The target is an SRPBCC family protein from Flavobacteriales.

Target sequence: MATIKSETVKIDKPLNEVFDFLRDLNNLEKLMPHDRIDNWESTAEECRFTIKGLAGIGMEKTGEDERGKIRMTSKGKNPFDFVLDVDMNEVEGGTEAQLIFDGKMNPFMKAMVDKPLKNFFNHLASQLKSQVE

Starting minibinder: SEAERAKDRLLRRALRILRRKAREHRLSRKVQRQQAALARLLAFGLEIAVLGGEDAEEYEEELVRYYERGLDKKVAAIERERRRTGRSGPDDDD

Modelled complex:
Amino acid sequence: MATIKSETVKIDKPLNEVFDFLRDLNNLEKLMPHDRIDNWESTAEECRFTIKGLAGIGMEKTGEDERGKIRMTSKGKNPFDFVLDVDMNEVEGGTEAQLIFDGKMNPFMKAMVDKPLKNFFNHLASQLKSQVE
Amino acid sequence: SEAERAKDRLLRRALRILRRKAREHRLSRKVQRQQAALARLLAFGLEIAVLGGEDAEEYEEELVRYYERGLDKKVAAIERERRRTGRSGPDDDD
């Protein structure tokens, strides 16, 4: 298991608004780097897309806690199994959010992907802020 | 696609490096299988790199270097053990 965390972003909106945005997985499409993915499909409960010219990534919501946590778990064929959590905390003037990714990968894989995965999750966190505000 | 070609090229380059090192250092079949499995994982590394915004051809070069460095460390460890035990050939795998 390898853990990768995005930077924490401050969103100038109440926690319930950030949570309500994220609990509908159709909204994740709005966060994605569209120049790097194709074939997005989703419902409120699951999503799937293709890294351009490469593998498919799929996941489903497997937990939500309106106090500030949404959990997504890999579903279907993926490069590896993973869990992606979005942790949200109410703070003065808004919400702090952080993406926490746990992937089932050995140290050899982790070293290869650590930086690009962190870059990807930082992109998602930044877009979450932009989309909700 | 360029990304798919880079993925195919990456695997071929890694396996070519492994084949050469295996001959030069007389690596056992077990070691060769383990290192070939790592070479196949490089493709997943490239896929994630693209998702993270890296250029596929540039990252391919980094992955080849990463693979070769890891293989060299493994070879060095094997050669150190051969010197410690006085053995001159591949490990005792059948």
């Amino acid at each position: 298991m390898a853990t990768i965390k995005s930077e924490t972003v401050k969103i100038d909106k109440p926690l319930n608004e950030v949570f309500d945005f994220l609990r509908d997985l159709n909204n994740l499409e709005k966060l994605m780097p569209h120049d790097r993915i194709d074939n997005w499909e989703s419902t409120a409960e699951e999503c799937r897309f293709t890294i351009k010219g490469l593998a498919g990534i799929g996941m489903e919501k497997t937990g939500e806690d309106e106090r500030g946590k949404i959990r997504m778990t890999s579903k279907g064929k993926n490069p590896f199994d993973f869990v992606l959590d979005v942790d949200m905390n109410e703070v003065e003037g808004g919400t702090e959010a952080q993406l926490i990714f746990d992937g089932k990968m050995n140290p050899f894989m982790k070293a290869m992907v650590d930086k690009p995965l962190k870059n990807f999750f930082n992109h998602l966190a930044s877009q979450l802020k932009s989309q909700v505000e | 696609s360029e990304a798919e070609r880079a993925k195919d090229r990456l695997l071929r380059r890694a396996l070519r490096i492994l084949r050469r090192k295996a001959r030069e250092h007389r690596l056992s079949r077990k070691v060769q299988r383990q290192q070939a499995a790592l070479a196949r994982l490089l493709a997943f590394g490239l896929e994630i790199a693209v998702l993270g915004g890296e250029d596929a051809e540039e990252y391919e070069e980094e992955l080849v270097r990463y693979y070769e460095r890891g293989l060299d460390k493994k070879v060095a460890a094997i050669e150190r053990e051969r010197r410690r035990t006085g053995r001159s050939g591949p490990d005792d795998d059948d």

Every structure and binding outcome here is computed, not measured.

## Round 1: Y66F

The binder's Tyr66, on helix 3, lies against target Phe108, Ala111 and Met112 and hydrogen-bonds to the Phe108 backbone. By the model's reckoning, Y66F binds more strongly than the starting design, and the swap is kept. Phe66 retains these neighbours without the hydrogen bond, while binder Leu41 loses target Met109. This greasy patch probably values the ring more than the hydroxyl.

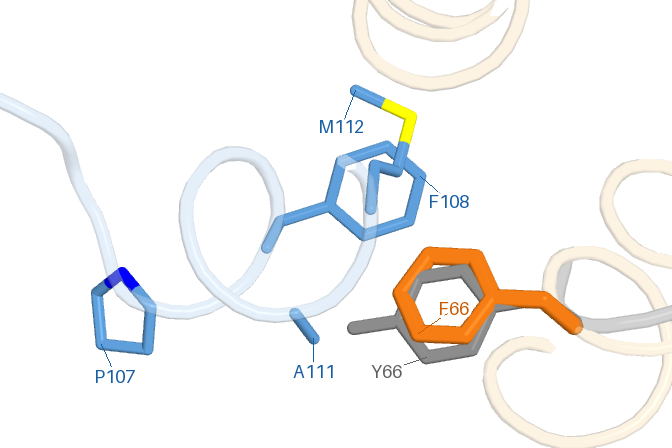
Y66F, with the old side chain gray, the new one orange, and target residues including Phe108 and Met112 blue. These views use one predicted model apiece and draw its polar contacts as dashes; the text goes by what most predictions agree on, which may be fewer bonds.

## Round 2: L42R

The binder's Leu42, on helix 2, rests on target Phe108. With L42R, the predicted verdict is severe impairment. The variant cannot be placed reliably, perhaps because a charged group suits this nonpolar contact poorly.

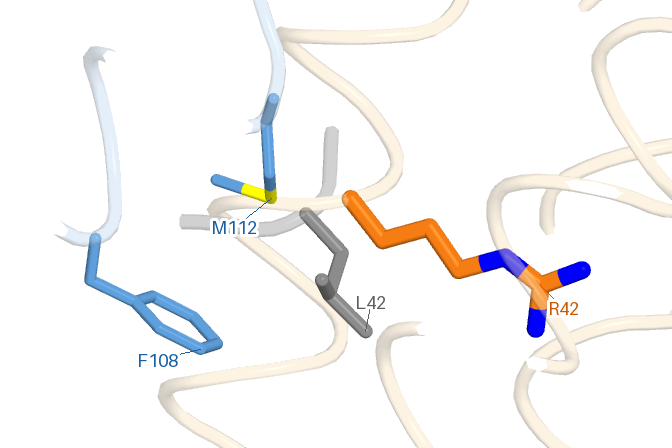
L42R beside target Phe108 and Met112.

## Round 3: Y59R

On binder helix 3, Tyr59 touches target Pro116 and hydrogen-bonds to the backbone of target Met112. Taken alone, Y59R is expected to bind far less tightly than the best design so far. Arg59 only grazes Met112, though binder Leu41 regains target Met109. Losing both the ring's packing and the hydrogen bond is a plausible cause.

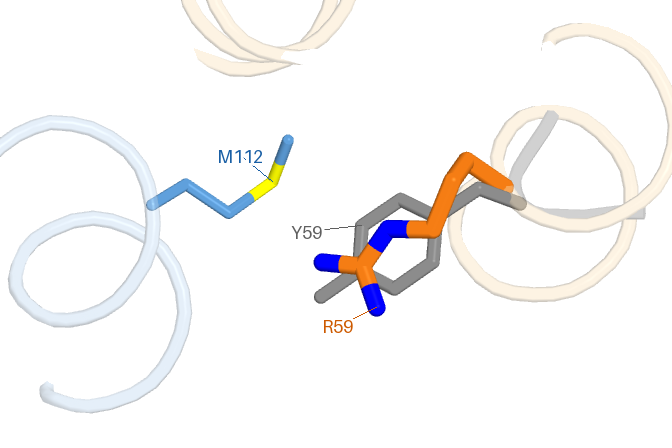
Y59R near target Met112, with the old binder overlaid on the new pose.

## Round 4: I48K and L51Q

On binder helix 2, Ile48 meets target Val113, Pro116 and Leu117. Binder Leu51 meets target Ile51 and Phe120, and its backbone hydrogen-bonds to target Arg36. According to the prediction, I48K with L51Q makes the binder much worse at holding the target. No dependable pose emerges. Either swap could be burying a polar group among hydrophobic ones.

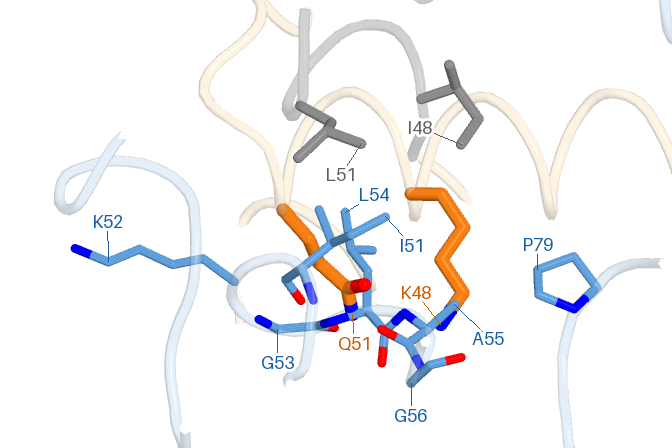
I48K and L51Q overlaid on the earlier pose, with target Ile51, Leu54 and Pro79.

## Round 5: E47Y and V50D

Glu47 and Val50, on binder helix 2, both touch target Leu54, and Val50 also reaches target Ile51. The computed effect of E47Y with V50D is strongly negative. The binder's placement becomes uncertain, possibly through tyrosine's bulk, aspartate's charge or both.

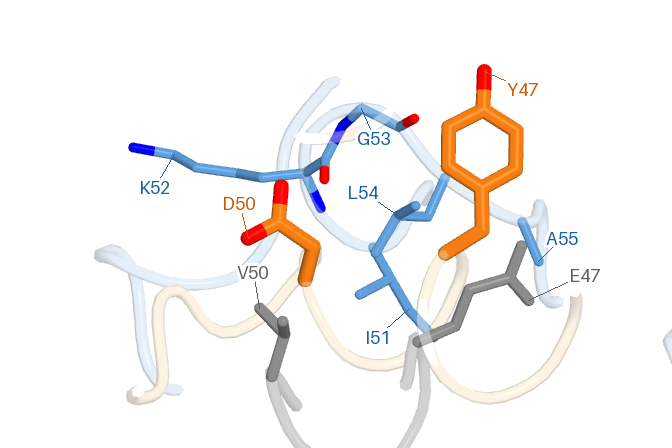
E47Y and V50D overlaid on the earlier pose, with target Ile51 and Leu54.

## Round 6: E47A and Y59R

Binder Glu47 leans on target Leu54, while binder Tyr59 holds target Met112 and Pro116. The variant with E47A and Y59R is predicted to bind more strongly than the best design so far, and both swaps join Y66F.

Ala47 still touches Leu54, and Arg59 now hydrogen-bonds to the Met112 backbone. Binder Leu41 and Ala49 gain target Met109 and Pro116 respectively, while binder Phe44 loses target Phe80 and Val113. Only E47A separates this variant from round 3, so removing a long, charged side chain may let the helices settle where arginine is useful. E47A alone remains untested.

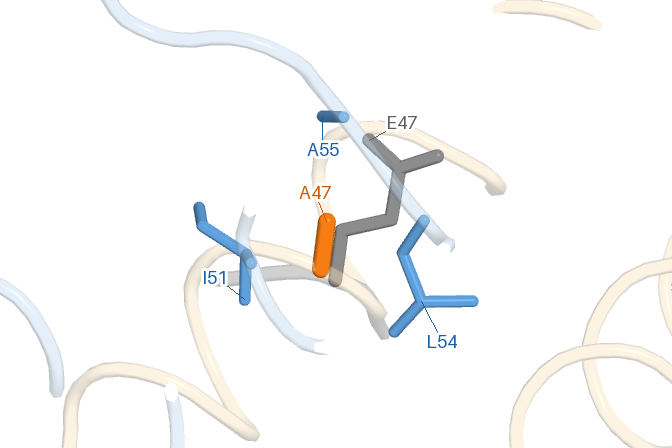
E47A beside target Ile51, Leu54 and Ala55.

## Round 7: F44Y and R65E

Phe44, on binder helix 2, sits against target Pro79 and Met109, whereas Arg65, on helix 3, has no lasting target contact. By the model's reckoning, F44Y with R65E gives a far weaker binder. No trustworthy pose results. A buried hydroxyl could be responsible, but so could the charge reversal.

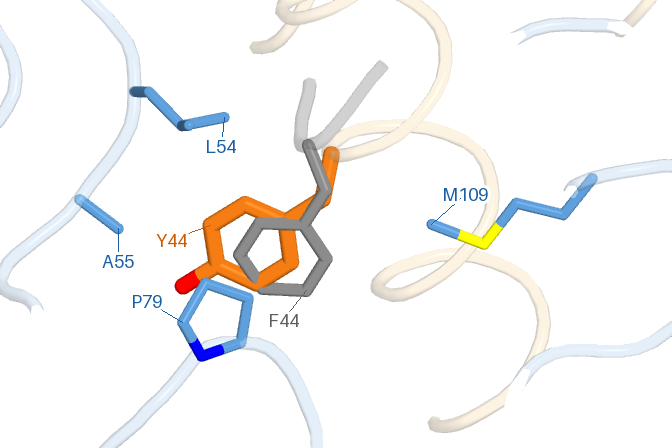
F44Y with target Pro79 and Met109.

## Round 8: L51Y and E54A

Binder Leu51 engages target Arg36, Ile51 and Phe120, and the binder's loop residue Glu54 brushes target Pro116. If L51Y and E54A are introduced, the forecast is a large loss of binding. The pose shifts: Tyr51 meets target Leu54 instead, Ala54 has no stable partner, and binder Leu38 and Leu41 leave target Phe108. The larger ring may not fit leucine's site, though neither swap is isolated.

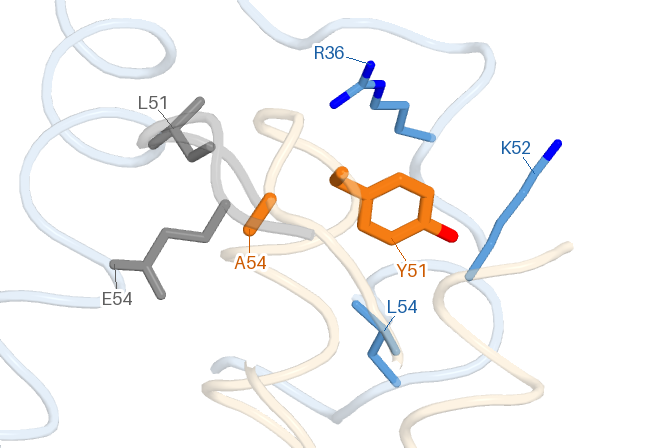
L51Y and E54A with target Arg36, Lys52 and Leu54, the old binder overlaid on the new pose.

## Round 9: L42P and G53A

Binder Leu42 touches target Phe108, and the binder's loop residue Gly53 skims target Arg36. Together, L42P and G53A are expected to loosen binding greatly. The model finds no convincing arrangement. Proline may disrupt helix 2, or alanine may strain the loop.

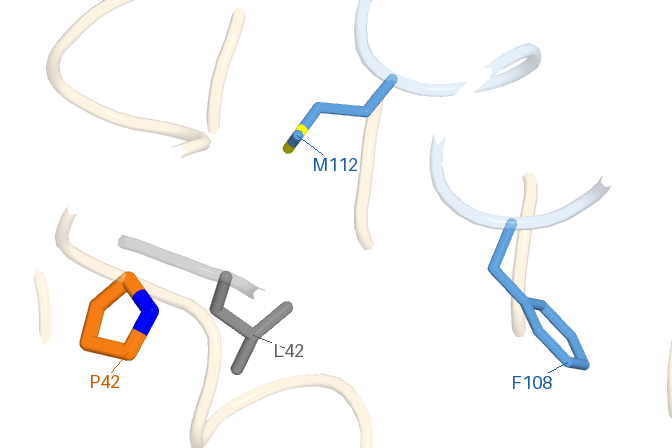
L42P beside target Phe108 and Met112.

## Round 10: L41E

Leu41, on binder helix 2, contacts target Phe108 and Met109. According to the prediction, L41E leaves the binder about as good at holding the target, and it is not kept. Glu41 preserves both contacts and hydrogen-bonds to target Asn106, which may offset the cost of its charge.

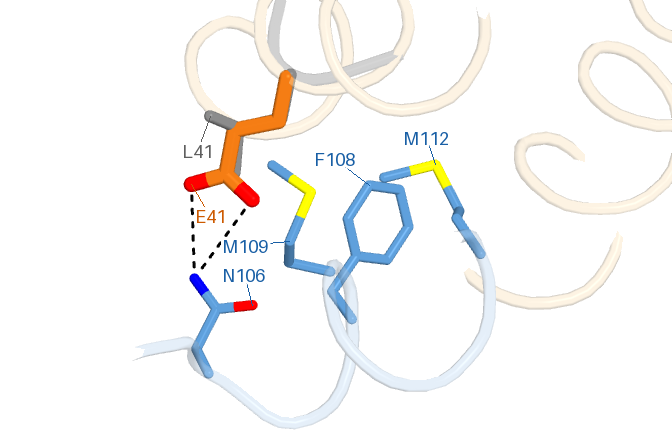
L41E with target Asn106, Phe108 and Met109.

## Round 11: A47G and E54S

Binder Ala47 rests on target Leu54, and binder Glu54 lightly touches target Pro116. The modelled effect of A47G with E54S is sharply negative. Gly47 scarcely reaches Leu54, Ser54 makes no lasting contact, and the binder shifts, drawing its Leu38 and Leu41 off target Phe108. Glycine may sacrifice packing and helix stability, but the loop swap could contribute.

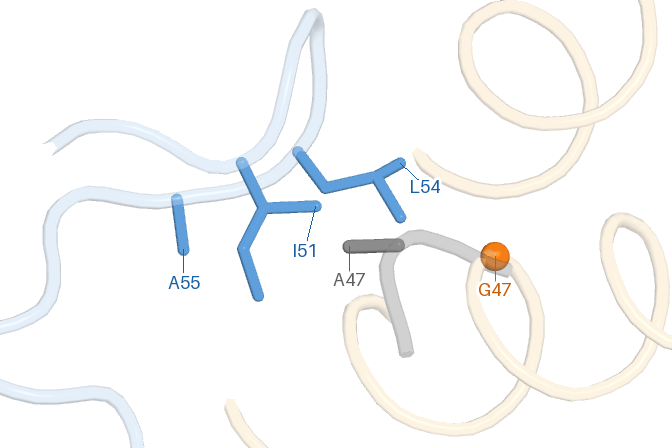
A47G beside target Ile51, Leu54 and Ala55.

## Round 12: L41D and F66Q

Binder Leu41 touches target Phe108 and Met109, while binder Phe66 covers target Phe108, Ala111 and Met112. The variant with L41D and F66Q is predicted to bind far more weakly than the best design so far. Asp41 keeps its neighbours and hydrogen-bonds to target Asn106, but Gln66 only skims its patch, and binder Ala49 loses target Pro116. Since Glu41 is tolerated, the missing ring is the likelier, though unproven, cause.

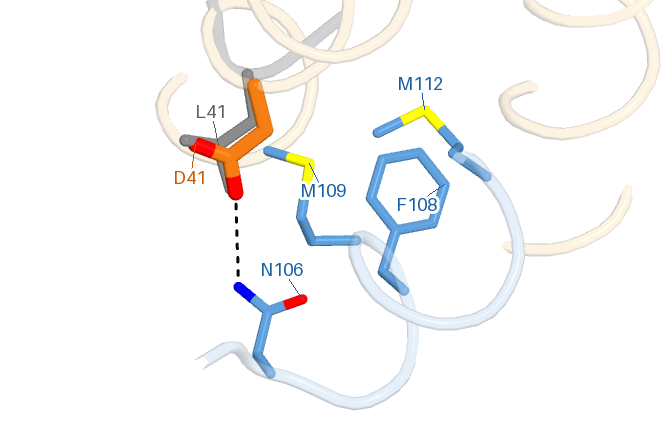
L41D with target Asn106, Phe108 and Met109.

## Round 13: L38N

Leu38, on binder helix 2, lies against target Phe108. By the model's reckoning, L38N binds about as well as the best design so far, which stays unchanged. Asn38 makes the same contact, suggesting that this position need not be hydrophobic.

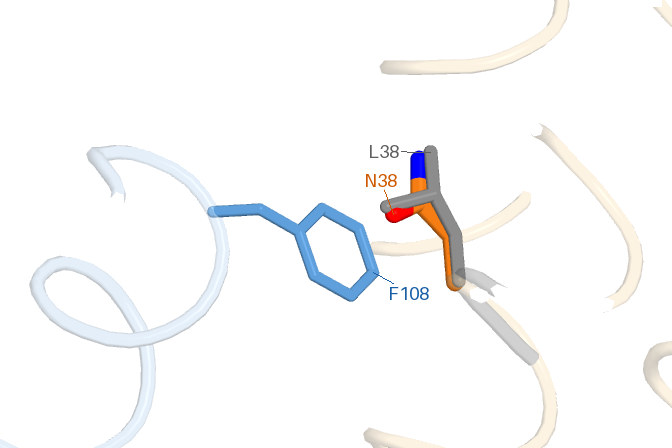
L38N beside target Phe108.

## Round 14: A47L and F66Y

Binder Ala47 meets target Leu54, and binder Phe66 meets target Phe108, Ala111 and Met112. With A47L and F66Y, the computed verdict is major impairment. Leu47 adds target Gly53, but Tyr66 keeps only Phe108, and binder Ala3 and Lys7 lose Leu54. Round 1 already disfavors Tyr66, and leucine may also crowd helix 1 away from the target.

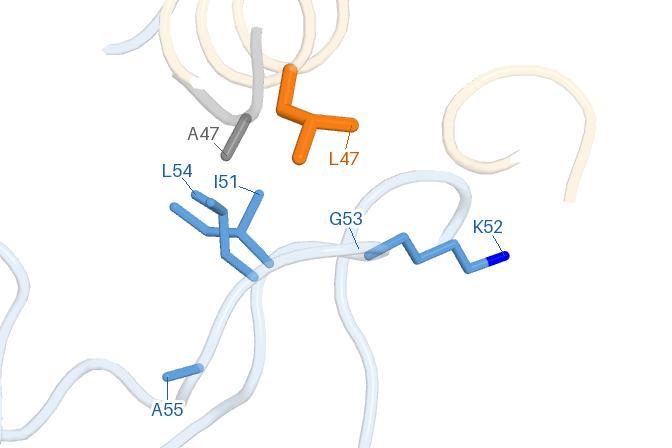
A47L with target Gly53 and Leu54.

## Round 15: G52Y

Gly52, at the end of binder helix 2, lies just within reach of target Arg36, Pro116, Asn119 and Phe120. According to the prediction, G52Y makes the binder far worse at holding the target. No reliable pose remains, probably because there is no room for a ring.

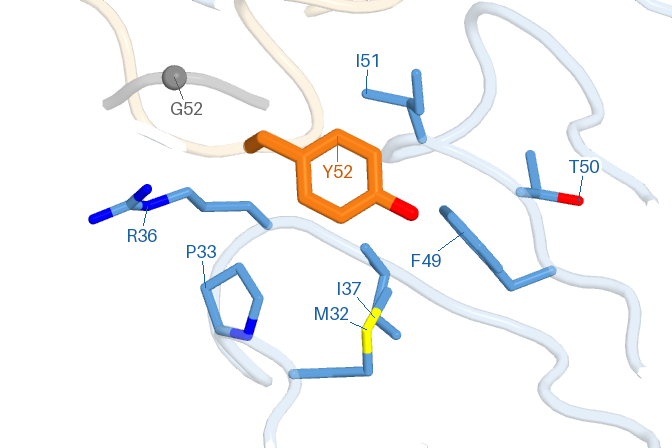
G52Y overlaid on the earlier pose, with target Pro33, Arg36 and Ile37.

## Round 16: L51I

Binder Leu51 nestles against target Ile51 and Phe120, its backbone bonded to target Arg36. The predicted effect of L51I is strongly negative. The binder can no longer be positioned with confidence. Isoleucine is just as greasy but branches nearer the backbone, so shape appears to matter here.

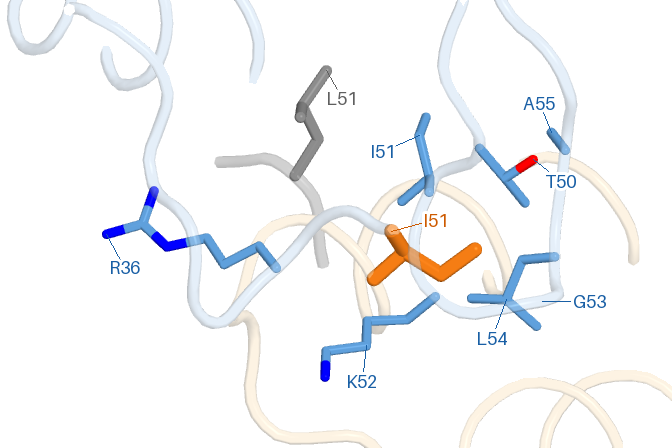
L51I overlaid on the earlier pose, with target Arg36 and Ile51.

## Round 17: L41M

Binder Leu41 sits on target Phe108 and Met109. The L41M variant is modelled as a weaker binder than the best design so far. Met41 keeps both partners, while binder Ala49 loses target Pro116. The local contacts do not explain the decline.

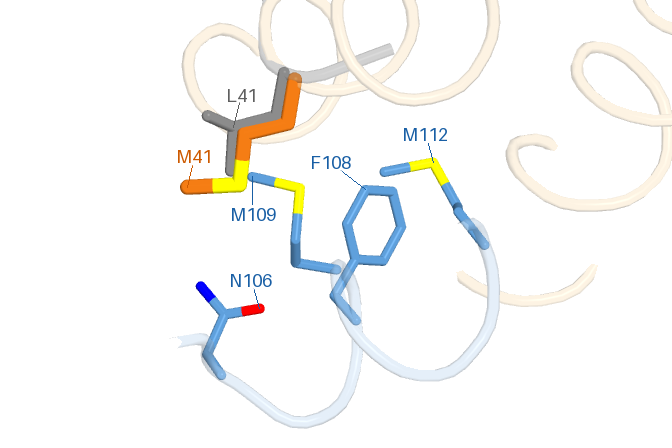
L41M with target Phe108 and Met109.

## Round 18: L38Y and F44M

Binder Leu38 touches target Phe108, and binder Phe44 touches target Pro79 and Met109. By the model's reckoning, L38Y with F44M binds more weakly than the best design so far. Both new residues keep the same partners, so the contacts leave the cause open.

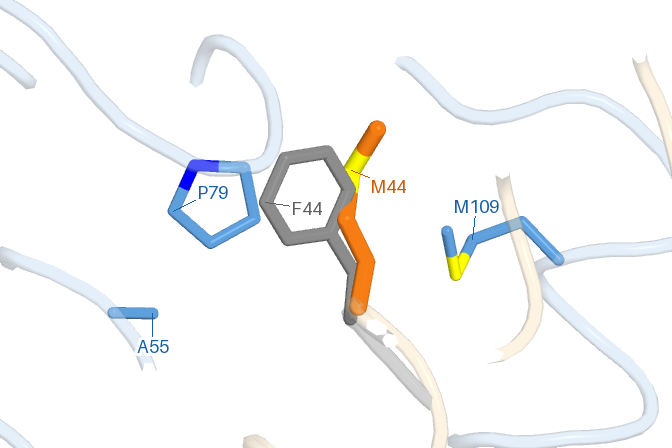
F44M with target Ala55, Pro79 and Met109.

## The final design

The best design overall comes from round 6. It carries E47A, Y59R and Y66F and is predicted to bind far better than the start.

Final sequence: SEAERAKDRLLRRALRILRRKAREHRLSRKVQRQQAALARLLAFGLAIAVLGGEDAEEREEELVRFYERGLDKKVAAIERERRRTGRSGPDDDD

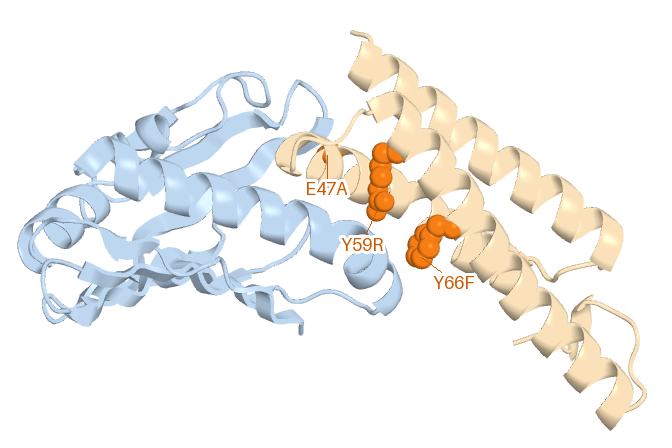
The final complex, with the target pale blue, the binder pale orange and the changed side chains as orange spheres.

The predictions favor a largely hydrophobic face on binder helix 2: Leu42 on target Phe108, Phe44 on target Pro79 and Met109, Ile48 on target Val113, Pro116 and Leu117, and Val50 and Leu51 around target Ile51. Single swaps support leucine at 42 and 51, whereas the evidence for 44, 48 and 50 comes from paired swaps.

They also favor alanine at binder position 47, glycine at 52 and phenylalanine at 66. Arg59, hydrogen-bonded to the target's Met112 backbone, is favored only alongside Ala47. The binder tolerates Asn38 or Glu41 without gain. The models argue against arginine at 42, methionine at 41, bulk at 52 and even a subtle change of shape at 51.